# Tuning an antibody Fv against the toxin 3FTx-Dis4

The target is toxin 3FTx-Dis4, from Colubridae: MKTLLLSLVMVGFMYLVSGQNRTCRSCTGALCLKIEQCKEGQNLCFERKITDDFFGMKTVRGCADTCANPGENEKVTYCSTDNCNS

The starting Fv, with VH and VL each numbered sequentially: VH: EVQLVESGGGLVQPGRSLRLSCTASGFTKGTRAVSWVRQAPGKGLEWVAEIIKLSESYHTEYAESVKGRFTISRDDSKSIVYLQMNSLRTEDTALYYCTRVGFAKLPDDDMDYDAMDVWGKGTTVTVSS VL: DIQMTQSPSSVSASVGDRVTITCRASQSISKSLNWYQQKPGKAPKLLIYAASRLLSGVPSRFSGSGSGTDFTLTISSLQPEDFASYFCQQSLGDTYTFGGGTKVEME

Computed backbone of the complex, before any changes:
Amino acid sequence: MKTLLLSLVMVGFMYLVSGQNRTCRSCTGALCLKIEQCKEGQNLCFERKITDDFFGMKTVRGCADTCANPGENEKVTYCSTDNCNS
Amino acid sequence: EVQLVESGGGLVQPGRSLRLSCTASGFTKGTRAVSWVRQAPGKGLEWVAEIIKLSESYHTEYAESVKGRFTISRDDSKSIVYLQMNSLRTEDTALYYCTRVGFAKLPDDDMDYDAMDVWGKGTTVTVSS
Amino acid sequence: DIQMTQSPSSVSASVGDRVTITCRASQSISKSLNWYQQKPGKAPKLLIYAASRLLSGVPSRFSGSGSGTDFTLTISSLQPEDFASYFCQQSLGDTYTFGGGTKVEME
């Protein structure tokens, strides 16, 4: 009984870990509560601050697969744990 | 200066599809965010969808009433934003505006602020039997 | 979604009158509120962003105030060109909602 129960718990834990993709906050705006389950291979979350020609700023958050250099008029931060991009 | 011209409206039967276009001068560098807003005859304004250009991708958002039926996309080489409207319903009948969403910053406040600061004249979509 | 309740739905006024339009959000939106003017047969145009900031070129008789849930657009002395419909709009997140509108019409 204890050996079987321990085996079921370990199998359940392994299944849970291997069956879940990264989750990230995914929306625009300063108040971002929506959570996305990322696609396979997207193991990072990003927070990207973009500017327009008027030098105002908008925050976008989502899933990423790699740490890319930010483009012109952007700042980006990457992180590697669930929902870390806030 | 940014100017927006919508096209592609018309009369269609329920269940059919229609694609709207929004053509913008100066769209490719200075304009990150574009929304579609609709106004049913004699009614108020309803936001429909938004597309935001990021350096390596686009971010899209949809109103719940159109999610799964409408798709916003853009071709920055042509300065065009599209709204693909599938499975049209009579309640989708409206004048459809393309808008630029501008970002604003207040002194000593790092909250995001945005507003629809440029509007096209709209294109009419009528969904009727 | 954040609901925006705008009142009144219409107001009859004369040139020179002070007109006040209110908008209430179903939850706090800080200062993330815009005001638009729409004349008959025309596209809306932005008047005020971030609750109280006038867009360049908007006459100073227009003012906005409020934060959180309660917001006000005021026209201090109504002019003939101000007879129009007015809409508030919340811009806090990745979804936007408009108030139902207020038609300002000649008495």

All structures and outcomes here are computed rather than measured.

## Step 1: VH G30S, D112S and D114S

The model suggests that VH G30S, D112S and D114S leave affinity lower than before. In the parent's CDR-H3, VH D112 hydrogen-bonds to target T59 and VH D114 forms a salt bridge with target K58, while VH G30 only grazes the toxin. The variant has no reliable pose, but removing two negative charges beside a lysine is a plausible cost.

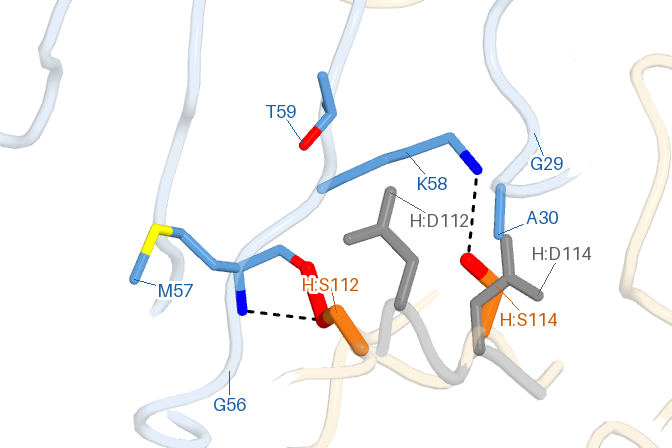
VH D112S and D114S near target K58 and T59, with old side chains in gray, new ones in orange and target residues in blue. These views use one predicted model apiece and draw its polar contacts as dashes; only those that persist from model to model count as bonds in the text.

## Step 2: VH L54F and E56Y

CDR-H2 receives VH L54F and E56Y, and the predicted outcome for binding is a decline. VH L54 nestles against target strand residues F46, R48, I50 and V60, whereas VH E56 just brushes target A68. Two aromatic rings may be too bulky here, though the variant cannot be placed well enough to tell.

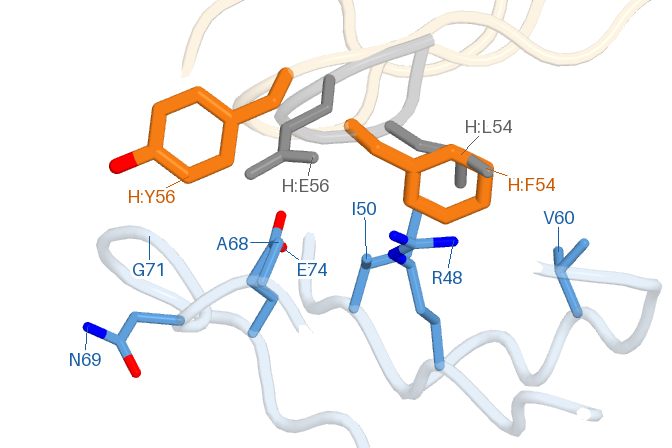
VH L54F and E56Y beside target R48, I50, V60 and A68.

## Step 3: VH R32H and E50D

Per the model, VH R32H with E50D probably impairs recognition of the target. VH R32, in CDR-H1, lies against target I50, pairs with target E74 and hydrogen-bonds to the toxin backbone at T51 and N73. VH E50 has no lasting contact. No dependable pose emerges, but histidine, shorter and mostly neutral, seems unlikely to sustain the arginine's network.

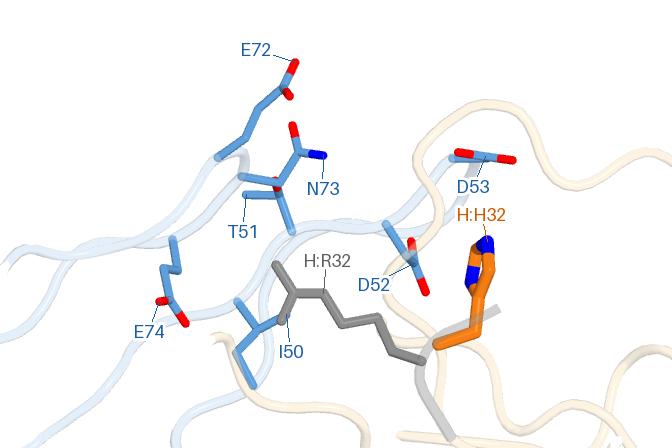
VH R32H with target I50, T51, N73 and E74.

## Step 4: VH R32H and I52Q

Predicted affinity following VH R32H and I52Q turns out lower. The same arginine goes, and a polar amide replaces the CDR-H2 isoleucine that rests against target T28 and K58. The new geometry is uncertain. Two declines sharing VH R32H cast suspicion on it, although neither tests it alone.

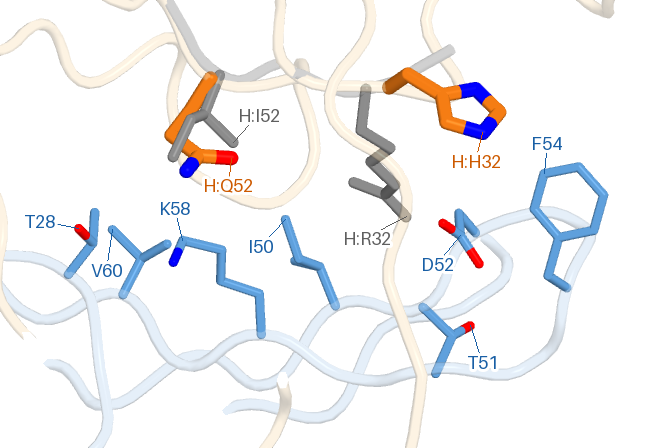
VH R32H and I52Q laid onto the parent's pose, near target T28, I50 and K58.

## Step 5: VH G30F and K53T, VL D94A

The model suggests that VH G30F and K53T, together with VL D94A, reduce affinity. Both VH positions hardly reach the toxin in the parent, but VL D94, in CDR-L3, touches target C27 and forms a salt bridge with target K34. Alanine cannot supply that charge, which is the readiest explanation in the absence of a trustworthy pose.

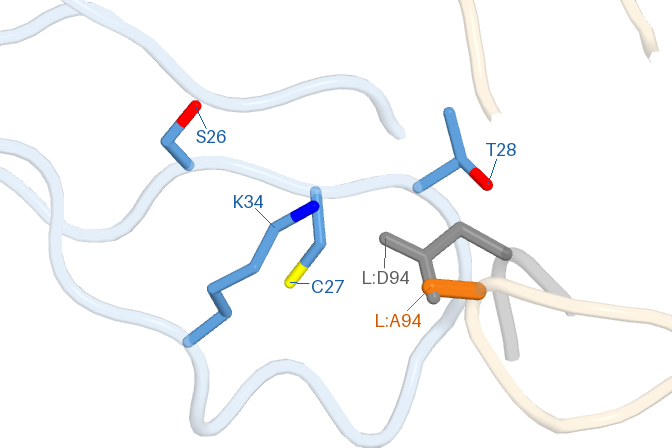
VL D94A laid onto the parent's pose, beside target C27 and K34.

## Step 6: VH F103Y and D112T

With VH F103Y and D112T in CDR-H3, computed binding declines. VH F103 sits among target I50, T51, D52, G56, M57 and K58, and VH D112 also contacts that lysine. Tyrosine keeps the ring and adds a hydroxyl, while threonine drops a charge. The model finds no convincing arrangement, so their effects cannot be separated.

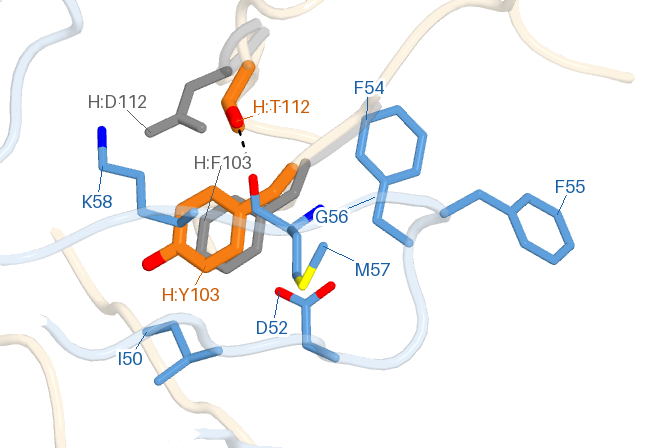
VH F103Y and D112T among target I50, D52, M57 and K58.

## Step 7: VH R32S, D112N and D114W

Per the model, combining VH R32S, D112N and D114W probably impairs recognition. This removes the charged partners of target E74 and K58 and neutralizes the aspartate that bonds to target T59. The resulting complex is poorly defined, but lost charge complementarity would fit the earlier results at these positions.

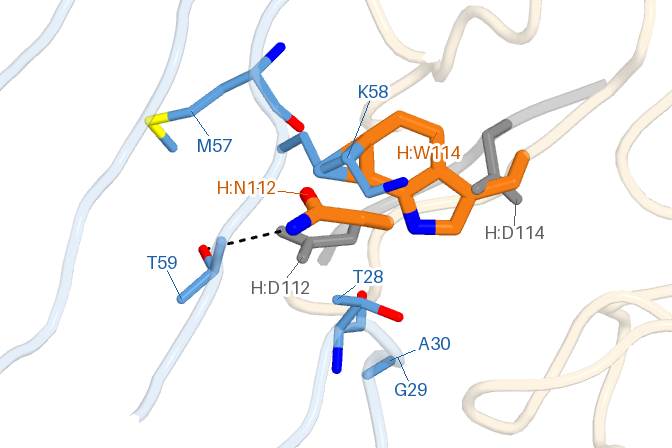
VH D112N and D114W near target G29, K58 and T59.

## Step 8: VH T31H and A104Y

Modelled affinity following VH T31H and A104Y turns out higher. VH A104 only skims target G56 and M57, whereas the tyrosine reaches from CDR-H3 to target F54, a loop aromatic that offers a broad surface for another ring. VH position 31 has no consistent contact before or after, making the tyrosine the likelier contributor.

Elsewhere, VH I52 loses touch with target K58, and VH F103 loses its backbone hydrogen bond to target D52. Both mutations carry forward into the new parent.

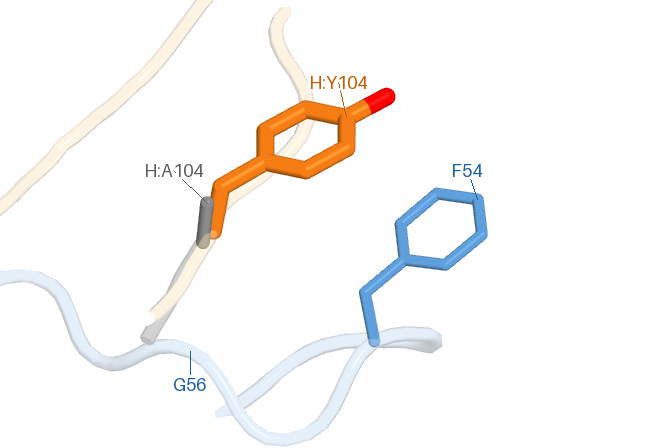
VH A104Y with target F54 and G56.

## Step 9: VH K29G, F103Y and K105P

The model suggests that VH K29G, F103Y and K105P leave affinity far lower than the new parent's. Glycine removes the side chain that VH K29 lays against target D53. VH K105 scarcely meets target F55 and G56, but proline there could distort the backbone carrying the neighboring CDR-H3 aromatics. Without a credible pose, this remains conjecture.

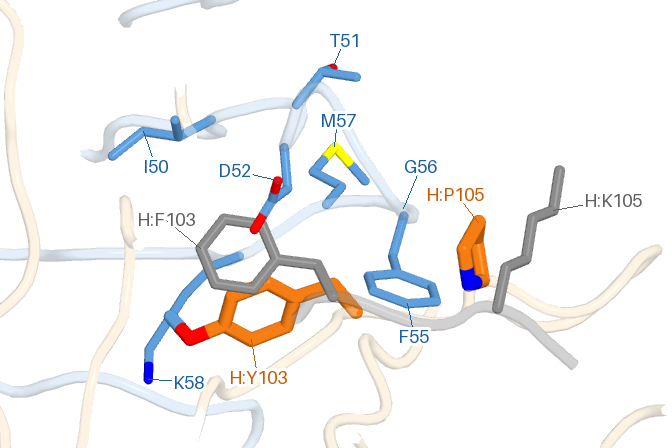
VH F103Y and K105P near target I50, F55, G56 and K58.

## Step 10: VH L54E and D117I

The binder takes VH L54E and D117I, and the predicted result is weaker binding. The glutamate gains a salt bridge with target R48 but gives up leucine's contact with target I50. The isoleucine, in CDR-H3, settles against target F54.

These look like reasonable trades, and some new contacts appear elsewhere. However, VH F103 loses target T51, and VH D112 loses target K58 and its bond to the target T59 backbone. The mixed picture does not clearly explain the decline.

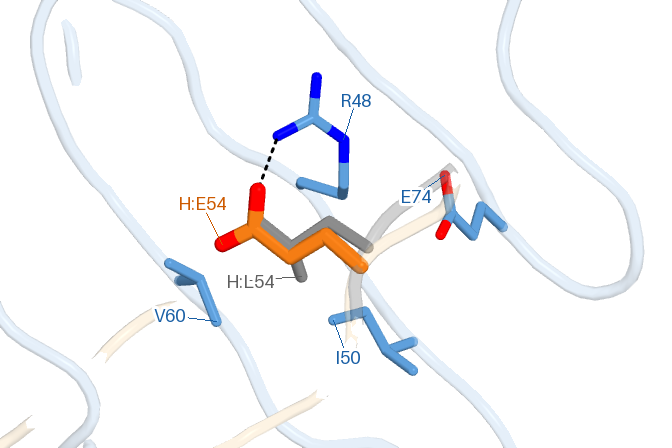
VH L54E beside target R48, I50 and V60.

## Step 11: VH Y104A and D114E

Per the model, VH Y104A with D114E probably weakens recognition. Alanine removes the ring that meets target F54. Glutamate preserves the charge facing target K58, but its extra methylene may misplace the salt bridge. Either could matter, and the variant's placement is too uncertain to decide.

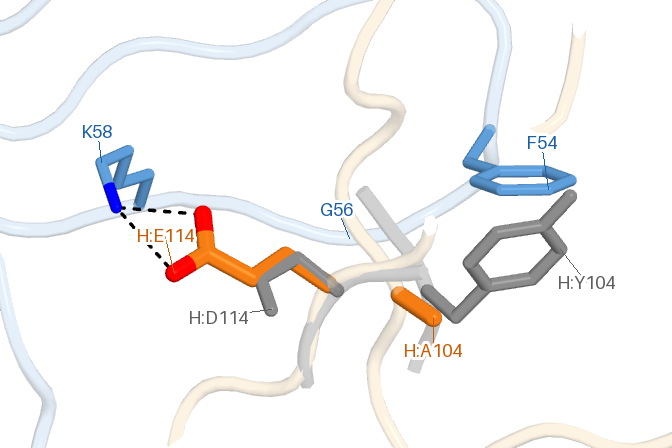
VH Y104A and D114E with target F54, G56 and K58.

## Step 12: VH L54Q and S55K

Computed affinity after VH L54Q and S55K is far lower. In the parent, VH L54 covers target R48, I50 and V60, while VH S55 hydrogen-bonds to target E74 and the backbone of target G71. Lysine might seem a good match for that glutamate, yet no settled pose results. Plausibly it is too long for the serine's niche, while glutamine suits the greasy patch less well than leucine.

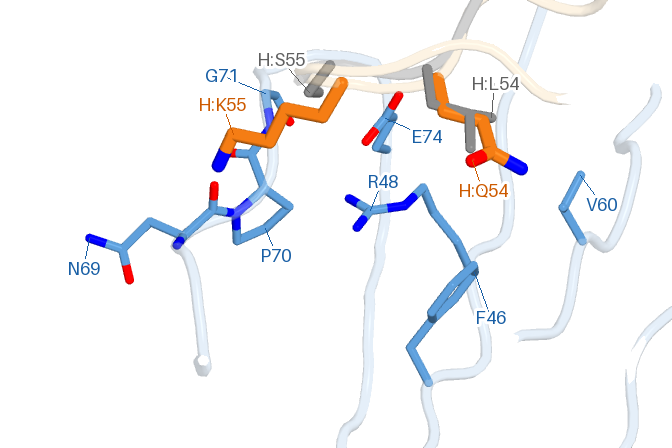
VH L54Q and S55K laid onto the parent's pose, near target R48, V60, G71 and E74.

## Step 13: VH F103Y, VL G93D

The model suggests that VH F103Y and VL G93D leave affinity higher than before. The tyrosine keeps the phenylalanine's contacts except target D52. In CDR-L3, the aspartate trades glycine's backbone hydrogen bond to target T28 for packing against target L31, and neighboring VL L92 gains backbone-to-backbone bonds with target A30 and L31.

There are apparent costs: VH L54 leaves target V60, VH R100 loses a salt bridge with target D53, and VH K67 approaches the like-charged target K34. Since VH F103Y also appears in two declines, the new backbone pairing is a tempting explanation, though neither mutation is isolated. This variant becomes the parent.

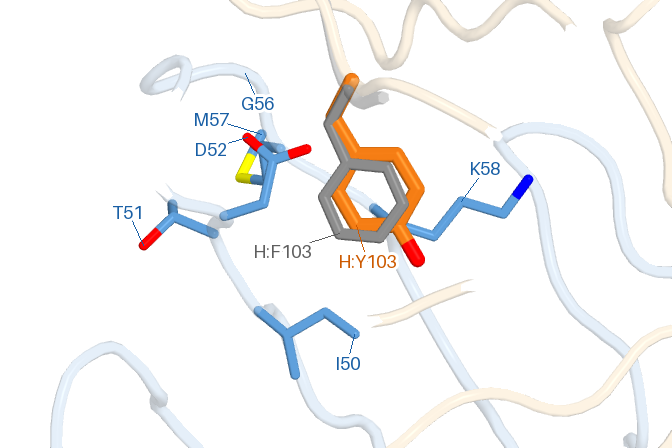
VH F103Y among target I50, T51, D52, G56, M57 and K58.

## Step 14: VH A33V, Y58D and A115L

The mutations are VH A33V, Y58D and A115L, and the predicted outcome for binding is an improvement. In CDR-H1, valine reaches target K58 where alanine has no stable contact, perhaps exploiting the lysine's hydrocarbon stem. The other two positions make no regular contact in either form, though indirect effects are possible.

VH Y104 also gains target F55, while VH R32 loses its bond to target N73 and VH L54 slips off target I50. All three mutations join the parent.

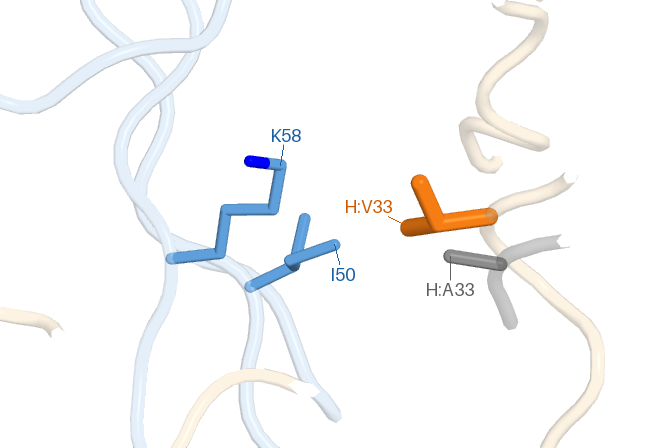
VH A33V beside target I50 and K58.

## Step 15: VH L54I and Y104A

Per the model, VH L54I with Y104A probably impairs recognition. The leucine now touches target F46 and R48, but isoleucine, branching closer to the backbone, retains only the arginine. Alanine gives up the tyrosine's packing against target F55 and merely grazes target G56. Each mutation thus sheds a contact with a target aromatic, and both may contribute.

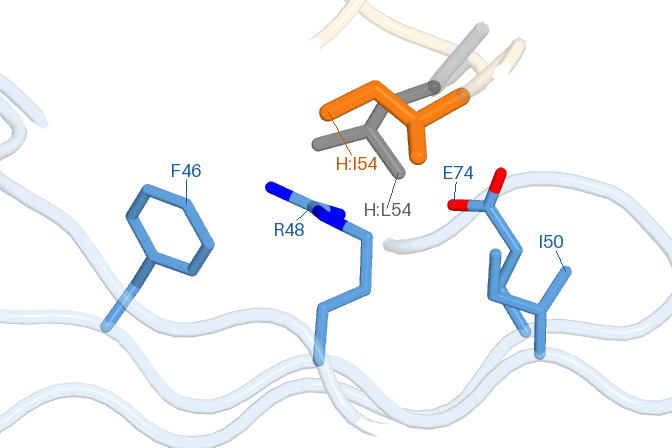
VH L54I with target F46, R48 and I50.

## Step 16: VH K29R and Y104A

Predicted affinity following VH K29R and Y104A turns out lower. In this parent, VH K29 leans on target F54 and VH Y104 on target F55. Arginine keeps the charge but only brushes target D52 and N73, and alanine again falls short. Loosening the hold on both phenylalanines likely outweighs the restored bond from VH R32 to target N73.

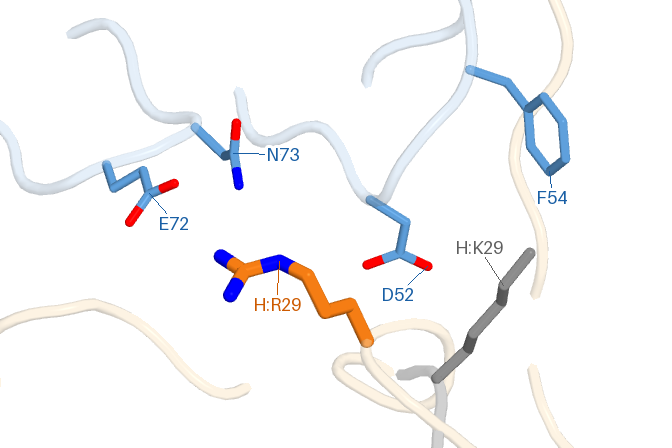
VH K29R near target D52, F54 and N73.

## Step 17: VH Y103W and Y104A

The model suggests that VH Y103W and Y104A lower affinity. Tryptophan hydrogen-bonds to the target backbone at F55, G56 and M57, but exchanges target I50 for D52. The alanine makes no persistent contact, and VH V33 and I52 both lose target K58. The larger ring's extra bonds apparently cannot offset the lost packing.

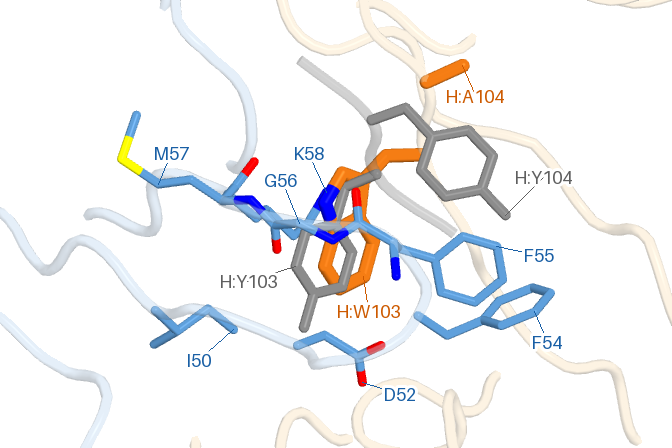
VH Y103W and Y104A among target I50, D52, F55, G56 and K58.

## Step 18: VH L54I, Y104A and D112S

With VH L54I, Y104A and D112S, modelled binding declines. The first two again forfeit their contacts with target F46 and F55. VH D112 by now touches only target M57, and serine adds a bond to that residue's backbone and contact with target G56. That local gain does not rescue the combination, in which VH S55 also loses its bond to target G71.

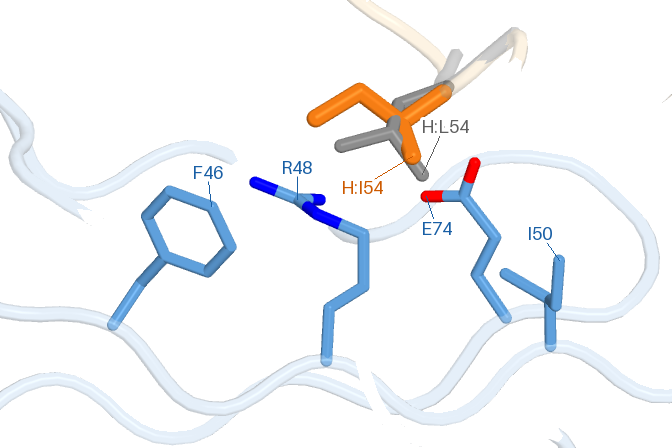
VH L54I beside target F46, R48, I50 and E74.

## What this target wants from a binder

The best design comes from step 14 and carries VH T31H, A33V, Y58D, F103Y, A104Y and A115L, plus VL G93D. It is predicted to bind far better than the start, with moderate confidence in its interface.

Its sequence is: VH: EVQLVESGGGLVQPGRSLRLSCTASGFTKGHRVVSWVRQAPGKGLEWVAEIIKLSESDHTEYAESVKGRFTISRDDSKSIVYLQMNSLRTEDTALYYCTRVGYYKLPDDDMDYDLMDVWGKGTTVTVSS VL: DIQMTQSPSSVSASVGDRVTITCRASQSISKSLNWYQQKPGKAPKLLIYAASRLLSGVPSRFSGSGSGTDFTLTISSLQPEDFASYFCQQSLDDTYTFGGGTKVEME

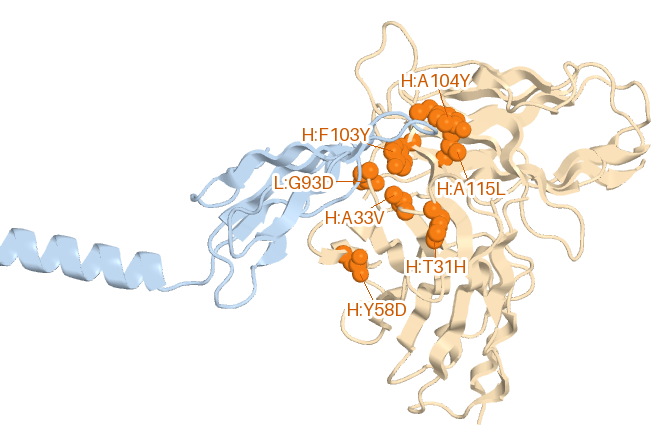
The final complex, with the target in pale blue, the binder in pale orange and side chains that differ from the start as orange spheres.

The predictions favor aromatic packing against the target stretch from F54 to K58. VH Y103 spans much of it and reaches target I50, VH Y104 meets target F55, and the long side chains of VH K29 and R100 lie against target F54. Every variant returning VH Y104 to alanine fares worse, although that mutation is never tested alone.

They also favor three charge pairs: VH R32 with target E74, VH D114 with target K58, and VL D94 and VH E61 with target K34. Aliphatic VH V33 and I52 flank target K58. In CDR-H2, the preferred arrangement is leucine at VH 54 against target F46 and R48, a small hydrogen-bonding serine at VH 55, and glutamate at VH 56 pairing with target R48. VL L92 and D93 hold the target loop around L31 through backbone bonds and packing.

The modelled results argue against stripping those charges, making VH L54 polar or reshaping it, and putting proline beside the CDR-H3 aromatics, with the caveat that all were tried in combinations. A new salt bridge or hydrogen bond is no guarantee of better predicted binding when packing is lost along with it.